Designing a minibinder for a CENP-V/GFA domain-containing protein

The target, a CENP-V/GFA domain-containing protein from Sordariomycetes: MSTSTVTETETPQPKPGDSIVWRFNDDPMPKVPQTGGCRCGTVRFHIQHEVLTKQPGFHIPVKMCNCSICGRNGYLMIFPERDEIEWISGKDTLSEYRFATEKNAHKFCGRCGSSVLMDPEGTWKSWAGDVVGLNVRMLDDWDFEDLHLHKKNRKDCDPSKYATQIKAE

The starting binder: NSGLSLEEQKQVAFRERMAVIKKVFAKDPERVELVKQLSEIAVEKSKSLEQAEKRFGRIGRAAMVMSLEELKRLIEINRQ

A model of the two together, with the target as the first chain:
């Protein structure tokens, strides 16, 4: 049920949408249980995460990259820690795709094709934490009007554009 | 860690993290400098090594997604 019927053109309050990353002096915004899954329902998960919101202030940024894989999979990504995701059903049915360096597993529902997440499998631990790139489109209660989108232009860094040429060695 | 104070432990963690950040963002030295400044604030304000390292991870994720102007804004806000 959508409750966002009131216009937010008035003077907005900088809370509760402040990003944890952005305010070291305050306690982090609370993480609350949220639900998601693929289109057909085979894959279901719960996540502990701040509510995504466009409220004024510092929001949880949502990455919108235009590289070949991100554009084709429709990724709108947040980066929860691995242990913040609880798989309810269907985790073992996720199919995966890898390319180029093969360090990143792009996981999708093998039944309906929904692009669920990208898993760097711990290779980002030393600089970003043990996170996955979760596709916000898989959350049950997401909406474009709630997302603070950060567009990334990666057309020049798209190895899938040349994948067959690279592997021809 | 019994030979190192909390502040020394945080500084060791900071240096190790920055070495990785310089590699990850090697093509963008201005971004590396902004991450350094944010990480210095995180060291100053963290009351435990665990808190500092958690903030380092959050800064790394922010650096991957945000513009340079947004990172500069974060530095300004967190210095207040």
């Amino acid at each position: 049920m959508s409750t966002s019927t009131v216009t937010e053109t008035e003077t907005p309050q900088p809370k509760p949408g402040d990003s944890i990353v952005w305010r070291f002096n305050d306690d982090p915004m609370p993480k609350v249980p949220q639900t998601g899954g693929c289109r057909c329902g085979t894959v279901r998960f719960h996540i502990q995460h701040e509510v995504l919101t466009k409220q004024p202030g510092f929001h949880i940024p949502v990455k919108m990259c235009n590289c070949s894989i991100c554009g084709r999979n429709g990724y709108l990504m947040i980066f929860p820690e691995r242990d913040e995701i609880e798989w309810i059903s269907g985790k073992d049915t996720l199919s995966e795709y890898r390319f180029a360096t093969e360090k990143n597993a792009h996981k999708f529902c093998g039944r309906c094709g929904s692009s669920v997440l990208m898993d760097p499998e711990g290779t980002w631990k030393s600089w970003a934490g043990d996170v996955v790139g979760l596709n916000v489109r898989m959350l049950d209660d997401w909406d474009f009007e709630d997302l603070h989108l950060h567009k990334k232009n990666r057309k020049d860094c798209d190895p899938s554009k040349y994948a067959t040429q690279i592997k021809a060695e | 860690n019994s030979g190192l104070s909390l502040e020394e432990q945080k500084q060791v963690a900071f240096r190790e993290r920055m070495a990785v950040i310089k590699k990850v963002f090697a093509k963008d030295p201005e971004r590396v400098e902004l991450v350094k400044q944010l990480s210095e604030i995180a060291v100053e304000k963290s009351k435990s090594l665990e808190q500092a390292e958690k903030r380092f991870g959050r800064i790394g994720r922010a650096a991957m997604v945000m513009s340079l102007e947004e990172l500069k804004r974060l530095i300004e806000i967190n210095r207040q």

Every structure and outcome here is a computed prediction, not a laboratory measurement.

1. In the binder's first helix, Arg17 hydrogen-bonds to the backbone of target Ser126 and lies against Ser126 and Trp127. Ile77, in helix 4, grazes target Trp22. What is the predicted binding verdict on Arg17Phe/Ile77Val? Favorable: stronger binding. Phe17 gives up the hydrogen bond but packs on Trp127, as binder Ile21 now does, and Val77 meets target Arg23. Nonpolar cover for the tryptophan ring may help, though either replacement could be responsible. Both are carried forward.

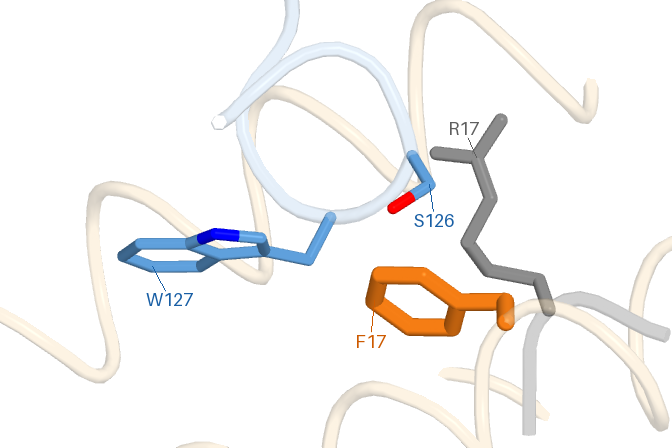
Arg17Phe beside target Ser126 and Trp127, with the old side chain gray, the new one orange and target residues blue. Here and below, any dashes link polar atoms that lie close in one sampled model; a bond that most other predictions lack is treated as absent in the text.

2. Binder Ile41, in helix 2, packs on target Phe24, while Gly57, in helix 3, skims target Trp127, Ala128 and Gly129. What is the computed outcome of Ile41Leu/Gly57Leu? No meaningful shift. Leu57 settles against that loop, but Leu41 only brushes Phe24 and binder Ile21 leaves Trp127. Gains and losses may cancel, and neither replacement is kept.

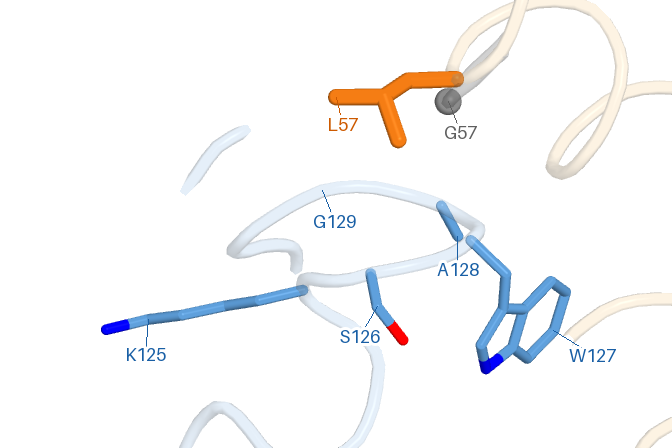
Gly57Leu beside the target stretch from Lys125 to Gly129.

3. Binder Phe25, in helix 1, rests on target Trp127, and Leu38, in helix 2, on target Phe24. With Phe25Tyr/Leu38Trp, would predicted binding suffer? Yes, badly. Trp38 still reaches Phe24, but Tyr25 hardly meets Trp127, and the binder shifts, losing packing on target Trp22, Arg23 and His150. The larger side chains may not fit the original arrangement.

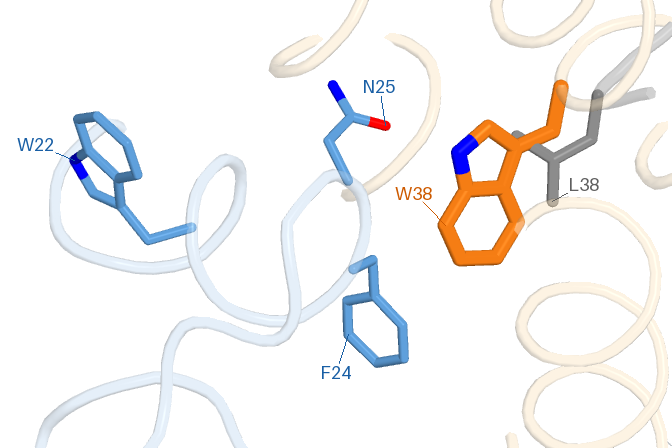
Leu38Trp with target Trp22, Phe24 and Asn25.

4. Binder Arg55, in helix 3, hydrogen-bonds to the backbone of target Phe24, and Asn78, in helix 4, to that of Trp22 and Phe24. Both also pack on Phe24. How does Arg55Met/Asn78Ser compare with the best design so far in predicted affinity? It falls short. Neither new residue keeps a steady contact, and the binder moves. Methionine cannot replace arginine's hydrogen-bond donors, and serine is probably too short to reach the target backbone.

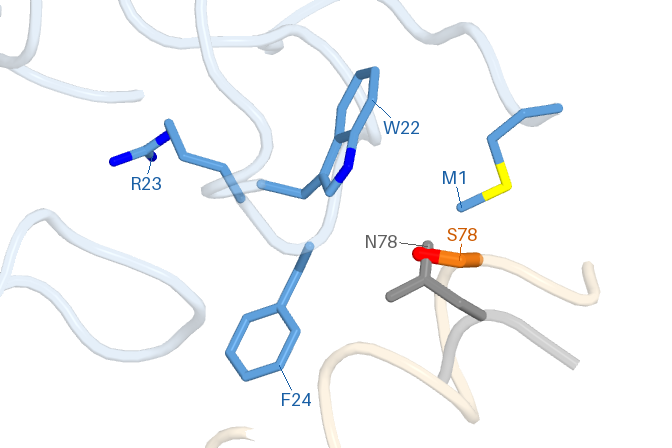
Asn78Ser near target Trp22, Arg23 and Phe24.

5. Binder Val65, in helix 3, nestles against target Pro61, Lys63, Phe79 and His150. Glu70, in helix 4, touches target Ile20 and hydrogen-bonds to His150. Is Val65Glu/Glu70Gln predicted to be enhancing, neutral or detrimental? Strongly detrimental. Glu65 packs on target Ile60 and Phe79 and makes a backbone hydrogen bond with His150, while Gln70 turns to the backbone of target His59. Placing a charge in a largely nonpolar site and losing Glu70's bond are both plausible costs.

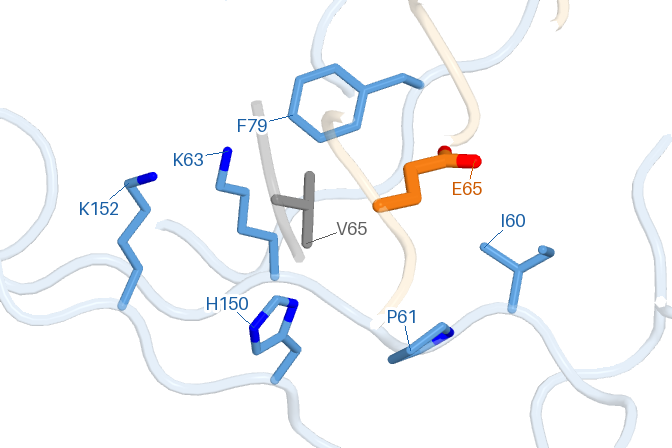
Val65Glu among target Ile60, Pro61, Lys63, Phe79 and His150.

6. Binder Met64, in helix 3, lies against target Phe79, Trp124 and Trp127, next to Val65 on Pro61, Lys63, Phe79 and His150. What is the predicted verdict on Met64Tyr/Val65Trp? Unfavorable: much weaker binding. Tyr64 keeps the aromatic neighbors and hydrogen-bonds to Lys63. Trp65, like Glu65, gains a backbone bond with His150 but stops packing on it and on Lys63. This site may suit compact or flexible nonpolar side chains better than large rings.

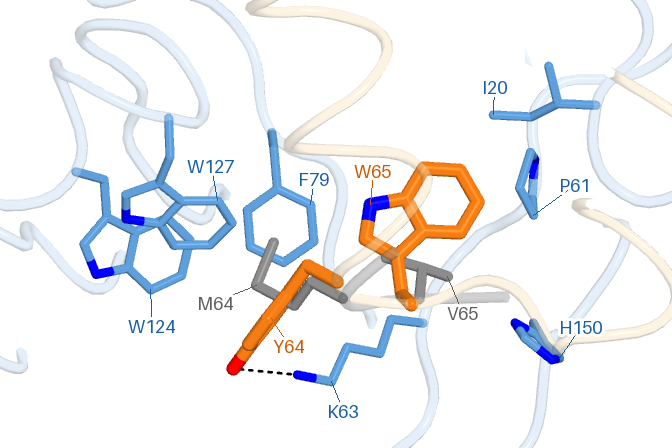
Met64Tyr/Val65Trp among target Pro61, Lys63, Phe79, Trp124, Trp127 and His150.

7. Binder loop residues Lys27 and Gln80 have no lasting contact with the target. What is the computed outcome of Lys27Leu/Gln80Met? A reduction in binding. Leu27 stays clear, Met80 just grazes target Arg23, and salt bridges appear elsewhere, to target Asp18 and Glu81. These contacts do not explain the decline.

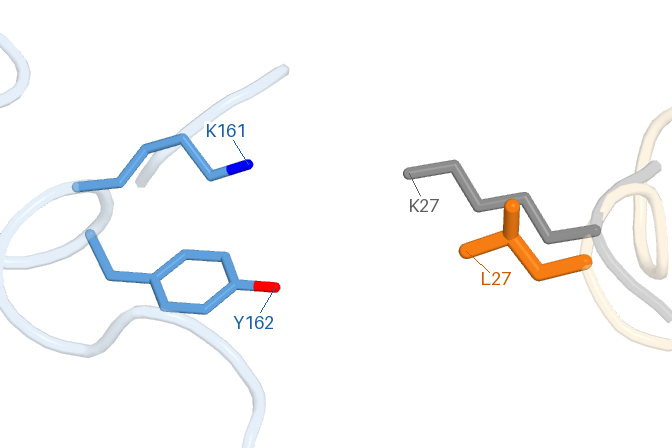
Lys27Leu shown with target Lys161 and Tyr162.

8. Binder Val20, in helix 1, packs on target Trp127, and Val77 on target Arg23. Would Val20Phe/Val77Trp hurt predicted binding? Yes, it would. Trp77 spreads across target Val21, Trp22 and Arg23, but Phe20 trades Trp127 for Ser126. Broader contact at one site may not repay lost nonpolar packing at the other.

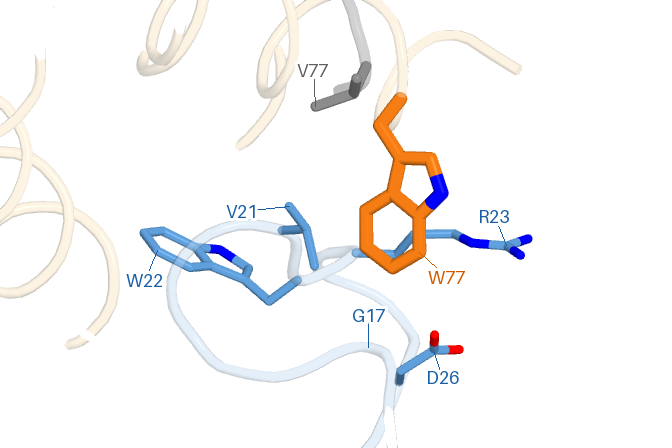
Val77Trp beside target Val21, Trp22 and Arg23.

9. Binder Ile41 sits against target Phe24, while Ala62, in helix 3, makes no steady contact. How does Ile41Leu/Ala62Leu compare with the best design so far in modelled affinity? It outperforms it. Leu41 again only brushes Phe24, but Leu62 reaches target Trp22 and Pro61. Binder Arg55 and Arg58 also gain salt bridges to target Asp27 and Glu50, respectively. Leucine plausibly fills a nonpolar gap that alanine left open, although it is never tested alone. Both replacements are carried forward.

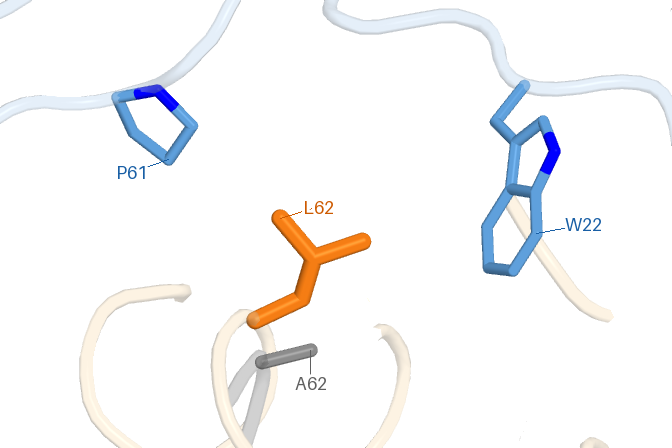
Ala62Leu with target Trp22 and Pro61.

10. Binder Lys45, in helix 2, lies along target Phe24, and Leu74, in helix 4, covers target Val21 and Trp22. Is the predicted effect of Lys45Val/Leu74Ala enhancing, neutral or detrimental? Sharply detrimental. Val45 still meets Phe24, but Ala74 scarcely reaches Trp22. Binder Arg55 loses its packing on Trp22 and its bond to the Phe24 backbone. Uncovering the tryptophan is one likely cost.

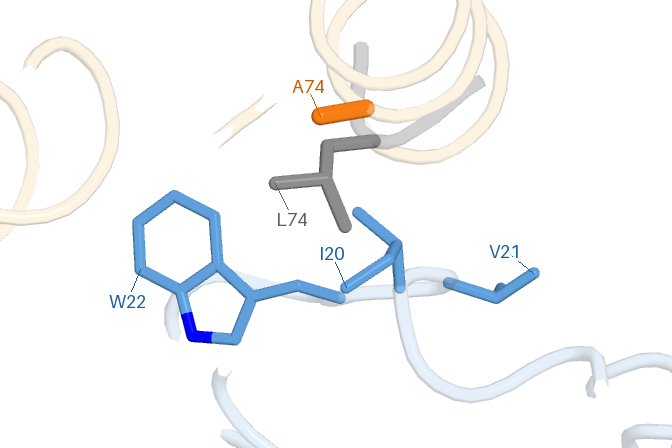
Leu74Ala next to target Ile20, Val21 and Trp22.

11. Binder Leu62 packs on target Trp22 and Pro61, and Asn78 bonds to the backbone of target Trp22 and Phe24. What is the predicted verdict on Leu62Arg/Asn78Tyr? Unfavorable: far weaker binding. Arg62 makes only glancing contact with target Trp22 and Arg23. Tyr78 packs on target Phe24 and Asn25 but, like Ser78, lacks the backbone bonds. The result fits a need for nonpolar packing at 62, an amide at 78, or both.

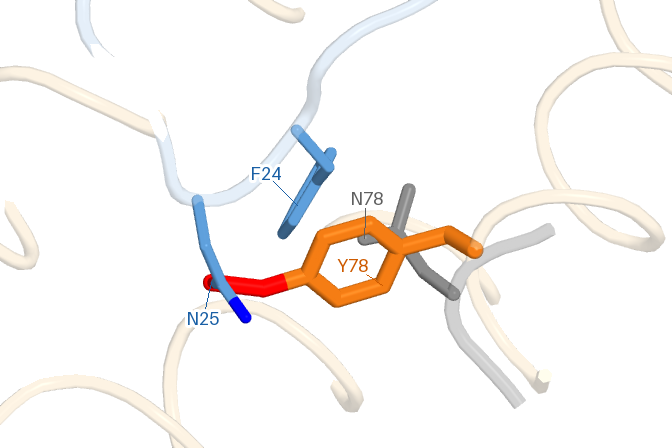
Asn78Tyr by target Phe24 and Asn25, with the old binder laid onto the new pose.

12. Binder Lys45 rests on target Phe24, and Ser67, in the loop before helix 4, lightly touches target His150. What is the computed outcome of Lys45Gln/Ser67Leu? A large reduction in binding. The mutant cannot be placed on the target with confidence, so there are no reliable contacts to explain it. Serines just ahead of a helix often cap it, which leucine cannot do, but that explanation is a guess.

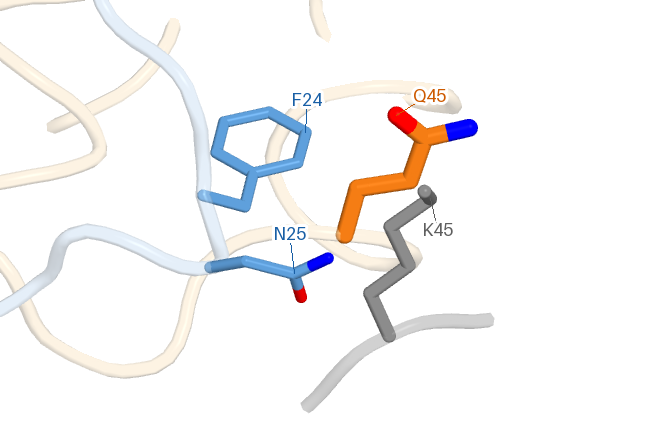
Lys45Gln near target Phe24 and Asn25, with the mutant laid onto the earlier design's pose.

13. Binder Met66, in the same loop, packs on target Ile20, while Val77 now only skims target Val21, Trp22 and Arg23. Would predicted binding suffer with Met66Phe/Val77Ile? Yes, severely. Ile77 stays marginal, and Phe66 leaves Ile20 for target Ile60 and Pro61. Salt bridges from binder Lys54 to target Glu81 and from Arg55 to target Asp27 disappear. The rigid ring may seat the binder differently.

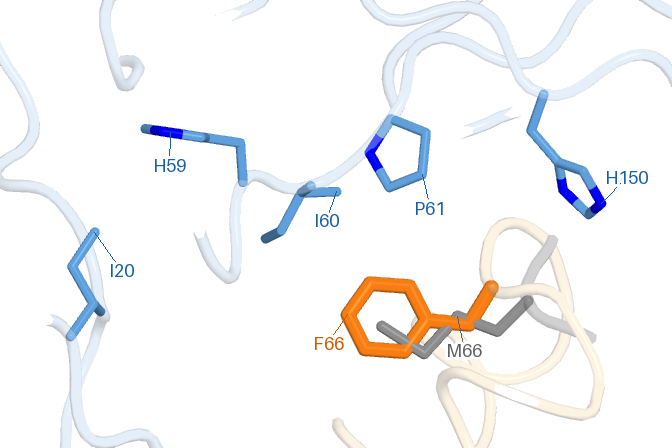
Met66Phe among target Ile20, His59, Ile60, Pro61 and His150.

14. Binder Lys45 contacts target Phe24, and Ile59, in helix 3, contacts target Trp22. How does Lys45Leu/Ile59Val compare with the best design so far in predicted affinity? It falls far short. Leu45 keeps Phe24, but Val59 loses touch with the target, and salt bridges to target Asp27 and Glu81 go. Valine may be too short for Trp22, and removing lysine's charge may also matter.

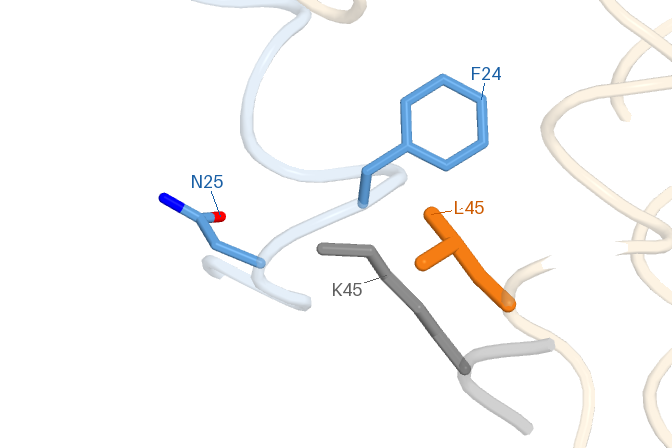
Lys45Leu beside target Phe24 and Asn25.

15. Binder Ala42 and Lys45, a turn apart in helix 2, both pack on target Phe24. Is Ala42Ser/Lys45Tyr predicted to be enhancing, neutral or detrimental? Detrimental. Ser42 stays on Phe24, Tyr45 moves to target Asn25, and binder Arg55 loses its salt bridge to target Asp27. A polar hydroxyl and a displaced neighbor probably give the Phe24 ring poorer cover.

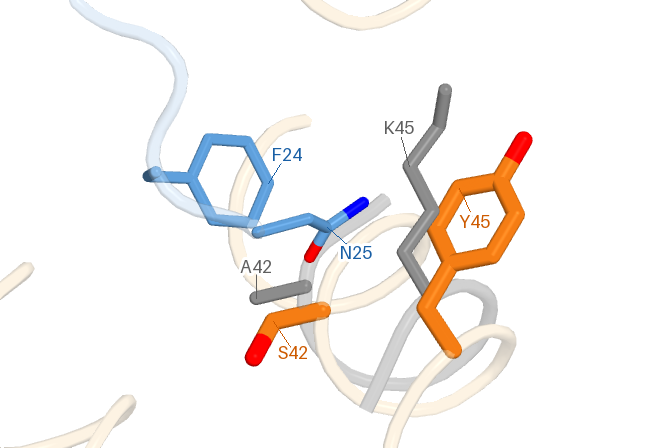
Ala42Ser/Lys45Tyr beside target Phe24 and Asn25.

The best design overall is mutant 9, which carries Arg17Phe/Ile41Leu/Ala62Leu/Ile77Val. It has a confidently modelled interface and is predicted to bind far better than the starting binder.

Its sequence: NSGLSLEEQKQVAFREFMAVIKKVFAKDPERVELVKQLSELAVEKSKSLEQAEKRFGRIGRLAMVMSLEELKRLIEVNRQ

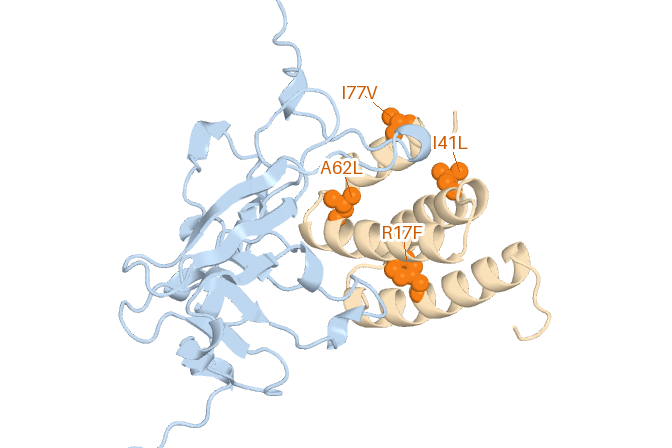
The whole final complex, with the target pale blue, the binder pale orange and the side chains that differ from the start as orange spheres.

The predictions favor close nonpolar packing around the target's aromatic rings. Binder Phe17, Val20, Ile21, Val24 and Met64 gather around target Trp127. Binder Ile59, Leu62 and Leu74 cover target Trp22, while Leu38, Ala42 and Lys45 lie against target Phe24. A compact Val65 suits target Pro61, Lys63 and His150, and flexible Met66 reaches target Ile20.

They also favor well-placed polar groups. Binder Arg55 and Asn78 bond to the target backbone around Phe24, Arg61 to that of Ala128, and Glu70 to target His150. The basic face of helix 3, formed by Lys54, Arg55, Arg58 and Arg61, pairs with target Asp27, Glu50 and Glu81.

The modelled results argue against charged side chains at binder positions 62 and 65, smaller ones at 59 and 74, large rings at 20, 38 and 64 to 66, and replacing Lys45, Arg55 or Asn78. Because every mutant combines replacements, these preferences for individual positions remain inferences.